Engineer: The binder covers a largely helical surface of a TetR/AcrR family transcriptional regulator from a Caldilineaceae bacterium.

The target is MSQNDDLRVRRTRKMLRDAFIALVLEEGFEAITVNLLAERAMINRATFYRHYADKYELAERVYADLTDDYMASVQTLDSTDPVAGWTLLFAHVAEYADFYLALLSGIPHFQERVRDQIEVQLHQVFSGMGLNEAQVDMPLPLSLRYLAAAQMGIVQWWLETGRAIPARQMAQYLLQLHAHGAIAQLGLPKF

The starting 64-residue minibinder is MDEAEEIAAIIIAASETALQLLPFIIASLIFDTDGTRDRYRRFIRPAQRRLRRFYDYLRRRRRR

The two are predicted to dock like this:
């Protein structure tokens, strides 16, 4: 495949990805048709079918594009760097910032739904490690809600305020907040 | 590392795993296709195993 053909294919697929994301948020996945996708992407139906068999194959490819590069990067993380994973996540969120901003505004209770799923994953991880509520003074569900809510709040704040702080610095700040607490970071005078 | 920093490392590692799953959680909420669910299953198991090994390592160090 020539470089010009490769660029054209990538451009068409990006247009279809962007059209798909917009229509999912506006109409819901069930209402999407190839005609709507082609119209929104400013291509004809024949062009769509050169790339995808149906909307389900497009959906799988958009999901793969969203996740595969991020997952591949995570597979090679330096596990001795405590902020490497968060740095990659902030960078991923920044790469797809318009998409994530659209989710935050367009899906009712999006932040709460993601927070709840993070809590489920955290609970599964800690339960598999042998931790349980009988071993802690503070109720475990409260602590997990606090961690998930803080993480979602910081990601949402960074997206909504324009991502001026670089991804690695955001990950370092989040580590500091989790390790040392927010009050220690305020610079208050000591008496 | 002192005890507070070791505990924070456990918390941060768990949060990294949860954050690594965020794109899959979002995709499953929006796309809900068989391919999406299959990719979620394939990713989460290795991530959970990596996180488990890291926590077991830290736990063994603390028990010394």
């Amino acid at each position: 495949m020539s470089q010009n053909d490769d660029l054209r294919v990538r451009r068409t697929r990006k247009m279809l990805r962007d059209a798909f994301i917009a229509l999912v948020l506006e109409e819901g996945f069930e209402a999407i048709t190839v005609n709507l996708l082609a119209e929104r992407a400013m291509i004809n139906r024949a062009t769509f079918y050169r790339h995808y068999a149906d909307k389900y194959e497009l959906a799988e490819r958009v999901y793969a594009d969203l996740t595969d590069d991020y997952m591949a990067s995570v597979q090679t993380l330096d596990s001795t760097d405590p902020v490497a994973g968060w740095t990659l996540l902030f960078a991923h969120v920044a790469e797809y910032a318009d998409f994530y901003l659209a989710l935050l505004s367009g899906i009712p209770h999006f932040q709460e739904r993601v927070r709840d799923q993070i809590e489920v994953q955290l609970h599964q991880v800690f339960s598999g490690m042998g931790l349980n509520e009988a071993q802690v003074d503070m109720p475990l569900p409260l602590s997990l809600r606090y961690l998930a809510a803080a993480q979602m709040g910081i990601v949402q704040w960074w997206l909504e305020t324009g991502r001026a702080i670089p991804a690695r610095q955001m990950a370092q700040y989040l580590l500091q907040l989790h390790a040392h607490g927010a009050i220690a970071q305020l610079g208050l005078p000591k008496f | 590392m002192d005890e507070a920093e070791e505990i924070a490392a456990i918390i941060i590692a768990a949060s990294e795993t949860a954050l690594q799953l965020l794109p899959f959680i979002i995709a499953s909420l929006i796309f809900d296709t068989d391919g999406t669910r299959d990719r979620y299953r394939r990713f989460i198991r290795p991530a959970q195993r990596r996180l488990r090994r890291f926590y077991d390592y830290l736990r063994r160090r603390r028990r010394r």

Analyst: All structures and binding effects here are computed, and none has been tested experimentally. Each mutant is compared with the baseline, the best design so far.

Engineer: The start has no reliable placement, so its contacts are unknown. Can I order A13Y and A27E in the binder's first helix, plus G35R in its second, without losing binding?

Analyst: Yes, predicted binding improves, and this becomes the baseline. Glu27 rests on target Tyr63 and hydrogen-bonds to Thr67, while Tyr13 grazes target Thr80. Arg35 forms a salt bridge with target Glu60, despite the like-charged Arg61 nearby. The polar pairings may anchor the binder, but no mutation can take sole credit.

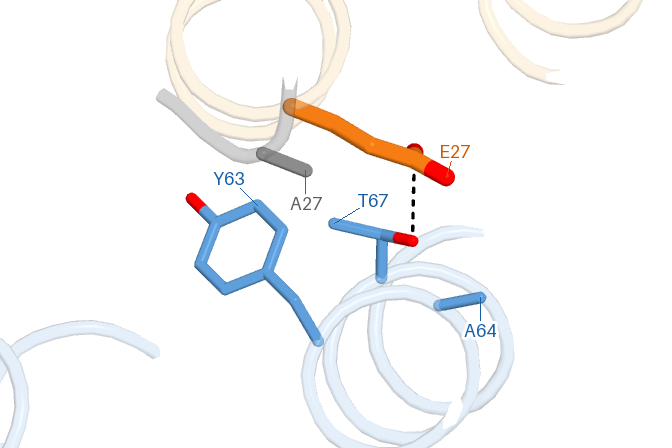
A27E beside target Tyr63, Ala64 and Thr67, with the old side chain gray, the new one orange and target residues blue. The close-ups each come from a single predicted structure, whose polar contacts are dashed; the text follows the consensus of the predictions, so the two can differ.

Engineer: Binder Glu16 lies against target Pro82 and Trp86, and binder Arg50 brushes target Thr80. Should I expect E16G with R50Y to boost binding?

Analyst: Yes, a boost is predicted, and both carry forward. Gly16 only skims target Trp86, while Tyr50 packs against target Leu77, Pro82 and Gly85. The first helix gains contacts with target Val125, Phe126 and Leu147, though binder Leu51 leaves Val125 and Met129. Removing a charge and adding a ring plausibly suits this nonpolar area.

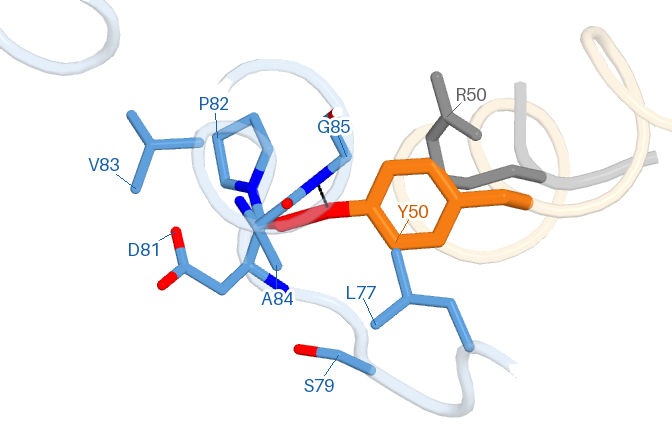
R50Y near target Leu77, Pro82 and Gly85, with the old binder overlaid on the new pose.

Engineer: Do E27D, Y40S and F54I tend to improve or spoil binding? Binder Glu27 touches target Tyr63, Tyr40 hydrogen-bonds to target Gln121, and Phe54 covers target Thr80 and Pro82.

Analyst: They spoil it badly in the prediction, leaving no reliable placement. Each shrinks a contacting side chain, so lost reach may be responsible.

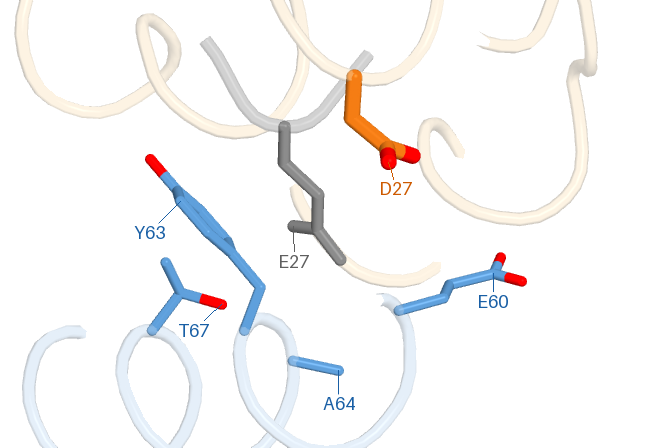
E27D near target Tyr63 and Thr67, with the mutant overlaid on the earlier pose.

Engineer: Binder Phe31, in the loop, sits on target Ala59, Glu60 and Tyr63, and binder Tyr55 on target Met129. Can I safely order F31Y with Y55L?

Analyst: No, predicted binding drops sharply, and the placement becomes uncertain. The added hydroxyl might fit poorly, or the lost ring might matter.

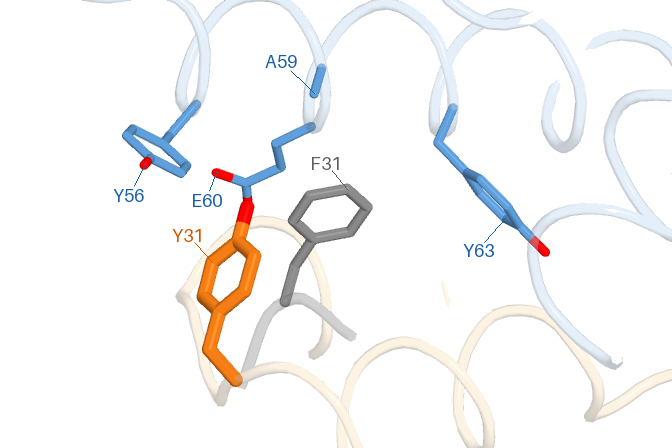
F31Y near target Ala59, Glu60 and Tyr63, with the mutant overlaid on the earlier pose.

Engineer: Should E27L alone, replacing the glutamate against target Tyr63, boost binding?

Analyst: No, expect a steep decline. Leu27 still touches target Tyr63, but the binder shifts, and its Leu19 and Gln20 lose target Leu174 and Trp86, respectively. Nonpolar contact seems insufficient here; glutamate's charged tip may help set the orientation.

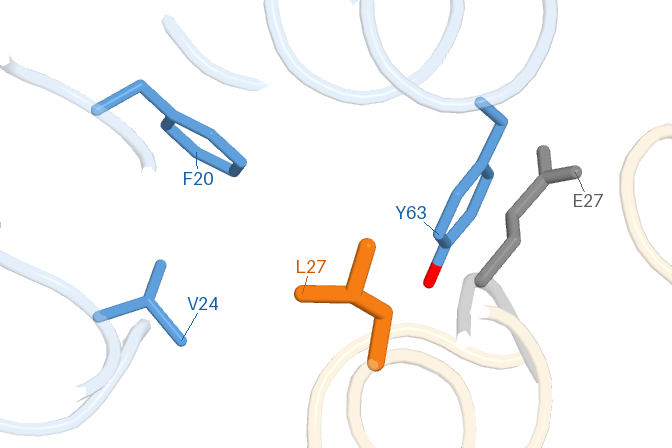
E27L with target Phe20, Val24 and Tyr63, with the old binder overlaid on the new pose.

Engineer: Binder Ile30, late in the first helix, meets target Leu103, Ile107 and Phe110. Does I30V help or hurt?

Analyst: It helps in the prediction and joins the baseline. Val30 keeps target Leu103 and Ile107 but gives up Phe110. Perhaps the smaller side chain sits more comfortably in this hydrophobic patch.

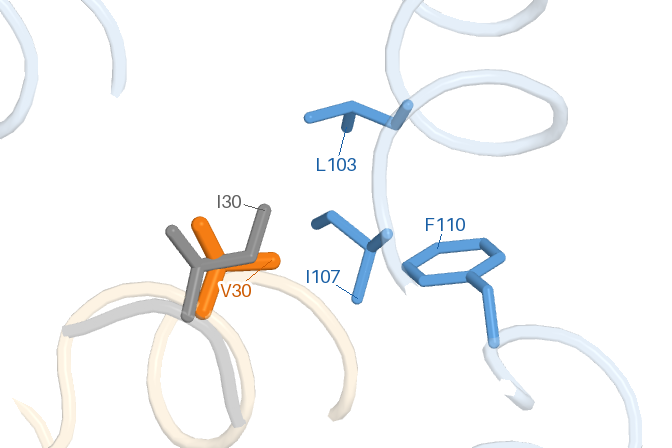
I30V beside target Leu103, Ile107 and Phe110.

Engineer: Binder Phe24 packs against target Thr67, Tyr70 and Met71. Can I order F24Y without losing binding?

Analyst: No, modelled binding falls heavily. Tyr24 keeps those neighbors but gains no hydrogen bond, and an unpartnered hydroxyl may be costly. Farther away, binder Ile10 loses target Phe126, and binder Tyr13 trades target Val125 and Met129 for Pro82.

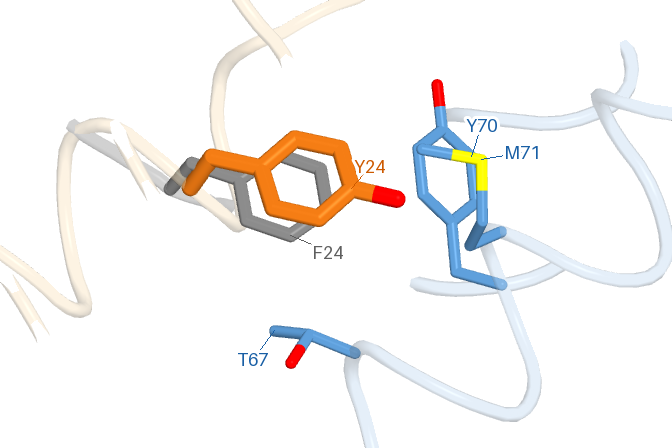
F24Y beside target Thr67, Tyr70 and Met71.

Engineer: Should I expect a boost from E27N with V30H? Binder Glu27 contacts target Tyr63, and Val30 contacts target Leu103 and Ile107.

Analyst: No, a large decline is predicted, with no dependable placement. Polar histidine probably suits those greasy neighbors poorly, though losing the glutamate could also explain it.

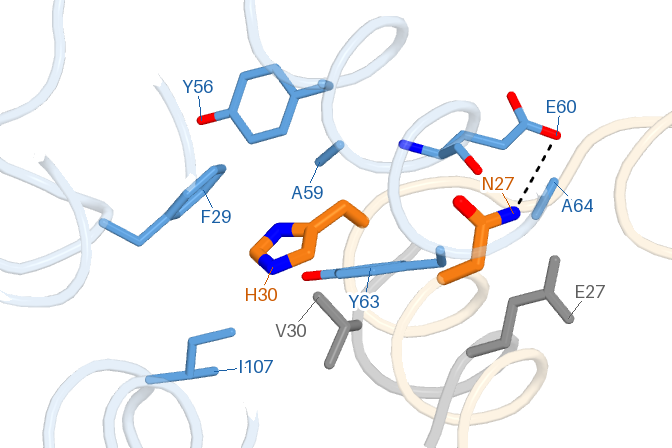
E27N and V30H near target Tyr63, Ala64 and Ile107.

Engineer: Does F24Y combined with F43M and L51M improve or spoil binding? Binder Phe24 lies on target Thr67, Tyr70 and Met71; in the second helix, Phe43 touches target Met71 and Leu51 touches target Pro82.

Analyst: The combination improves predicted binding and becomes the baseline. Tyr24 now hydrogen-bonds to target Asp68 and the backbone of Thr67, and both methionines keep their predecessors' contacts. Since F24Y alone fares badly, context matters: flexible Met43, which shares target Met71 with Tyr24, may let the hydroxyl reach partners.

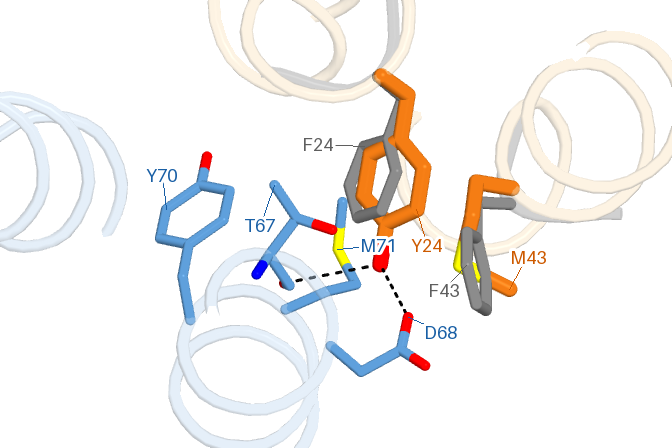
F24Y and F43M beside target Thr67, Asp68, Tyr70 and Met71.

Engineer: Can I order Y55V, replacing the binder ring on target Met129, without losing binding?

Analyst: No, predicted binding drops. Val55 still reaches target Met129, but binder Ser15 stops packing on target His178, and binder Tyr57 leaves target Thr80. The larger ring may steady the helices, and valine is also a poor helix former.

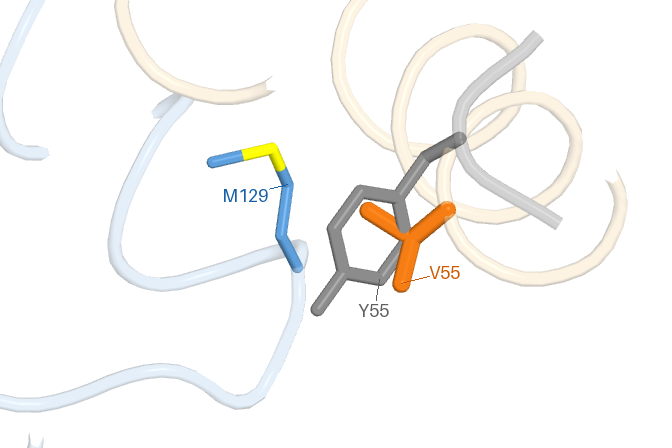
Y55V beside target Met129, with the old binder overlaid on the new pose.

Engineer: Binder Glu27 now touches target Tyr63 and Ala64, and binder Arg53 hydrogen-bonds to the backbone of target Leu77 and Ser79. Should E27Y with R53N boost binding?

Analyst: No, expect a severe decline. Tyr27 adds packing and a hydrogen bond with target Glu60, but Asn53 merely grazes target Ser79, and binder Val30 loses target Ile107. Asparagine is probably too short to hold that target loop, although either mutation could be responsible.

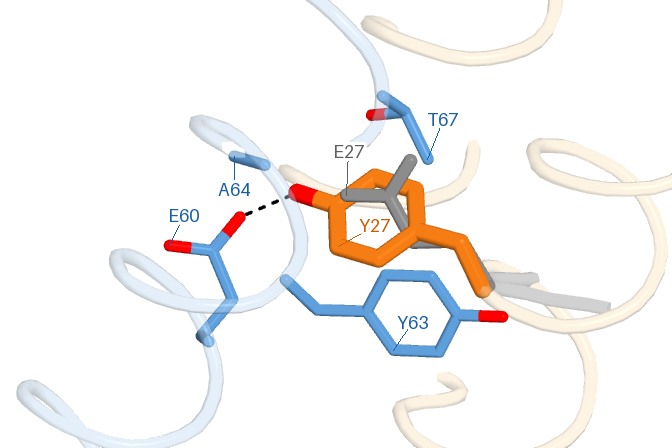
E27Y beside target Glu60, Tyr63 and Ala64.

Engineer: Do L19S, P23T and Y55E help or hurt? Binder Leu19 packs against target Trp86, Leu89 and Leu174. Pro23 meets target Thr67, Tyr70 and Leu89, with a backbone hydrogen bond to Tyr63, and Tyr55 covers target Met129.

Analyst: They hurt greatly in the prediction, and no reliable placement remains. All put polar groups against largely nonpolar surfaces, a likely shared cause.

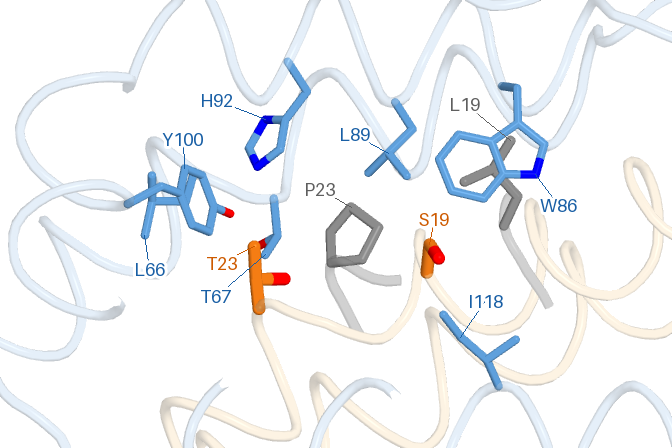
P23T and L19S near target Thr67, Trp86 and Leu89.

Engineer: Can I safely order E27N, F31Y and Y40F? Binder Glu27 touches target Tyr63 and Ala64, Phe31 touches target Ala59, Glu60 and Tyr63, and Tyr40 hydrogen-bonds to target Gln121.

Analyst: No, computed binding plunges and the binder moves. Asn27 keeps target Tyr63, while Tyr31 packs on target Phe29 and Tyr56 and hydrogen-bonds to Glu60. Phe40, lacking the hydroxyl, holds no lasting contact. The new bond apparently cannot offset the displacement, which pulls binder Ile10 and Tyr13 from target Val125, Phe126 and Met129.

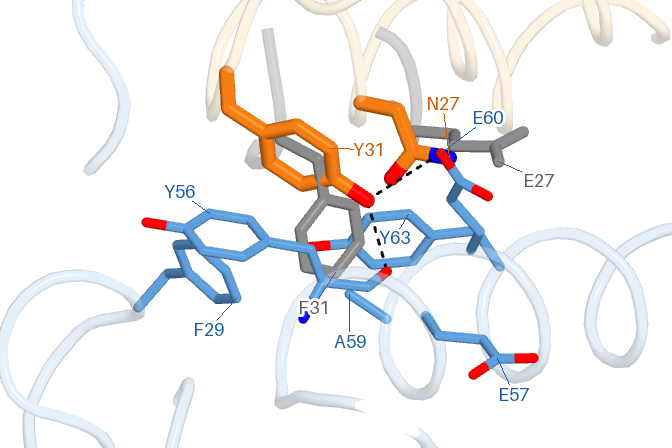
F31Y and E27N near target Phe29, Tyr56, Glu60 and Tyr63, with the old binder overlaid on the new pose.

Engineer: Binder Gln20 packs on target Gly85 and Trp86, hydrogen-bonding to Tyr70 and the Gly85 backbone. Binder Arg62 has no stable contact. Should Q20L with R62Y boost binding?

Analyst: Yes, a boost is predicted, and both carry forward. Leu20 gives up the side-chain hydrogen bonds but keeps its backbone bond to target Tyr70 and extends its packing to Val74. Tyr62 stays off the interface. Better hydrophobic fit is a plausible reason, though Q20L is never tried alone.

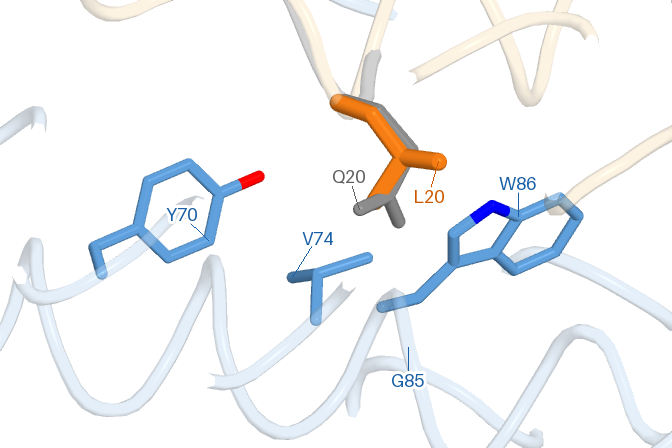
Q20L beside target Tyr70, Val74, Gly85 and Trp86.

Engineer: Do L19A, A47R and D56R improve or spoil binding? Binder Leu19 sits against target Trp86, Leu89 and Leu174, Ala47 brushes target Met71, and Asp56 has no stable contact.

Analyst: They spoil predicted binding severely, and the binder shifts. Ala19 scarcely reaches target Leu89, Arg47 hydrogen-bonds to target Gln121, and Arg56 remains unengaged. Binder Ser15 loses hydrogen bonds to target Gln151 and His178. Emptying the leucine's hydrophobic site may contribute, as may crowding from Arg47.

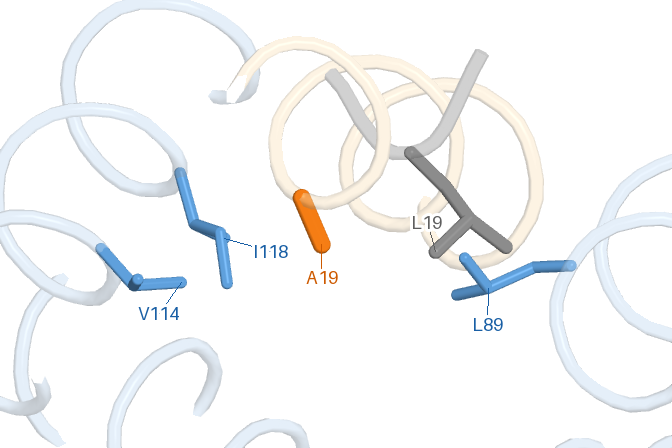
L19A near target Leu89, Val114 and Ile118, with the old binder overlaid on the new pose.

Engineer: Which design comes out best?

Analyst: The baseline completed by Q20L and R62Y, which is predicted to bind far better than the start, with a confidently modelled interface.

Its sequence is MDEAEEIAAIIIYASGTALLLLPYIIESLVFDTDRTRDRYRRMIRPAQRYMRRFYDYLRRRYRR

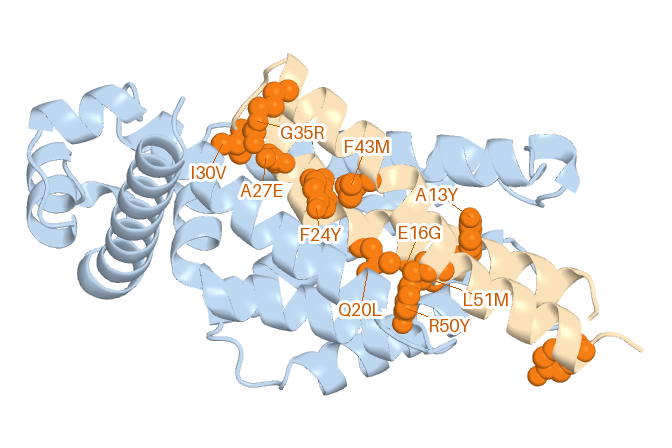
The final complex, target pale blue and binder pale orange, with side chains that differ from the start as orange spheres.

Engineer: What does this target want from a binder?

Analyst: The predictions favor a mostly hydrophobic first helix: Ile10 and Tyr13 near target Met129, Leu19 and Leu20 against target Trp86, Pro23 on target Leu89, and compact Val30 against target Leu103 and Ile107. Around target Tyr63, they favor binder Glu27 and Phe31. Binder Tyr24 is favored when accompanied by Met43 and Met51, where its hydroxyl finds partners.

In the second helix, they favor Arg35 pairing with target Glu60, Tyr40 bonding to target Gln121, Arg53 reaching the target Leu77 backbone, and aromatic rings at 50, 54 and 55. They disfavor replacing binder Glu27, shrinking Leu19 or Tyr55, and putting polar groups into hydrophobic patches, though many of these preferences rest on combined mutations.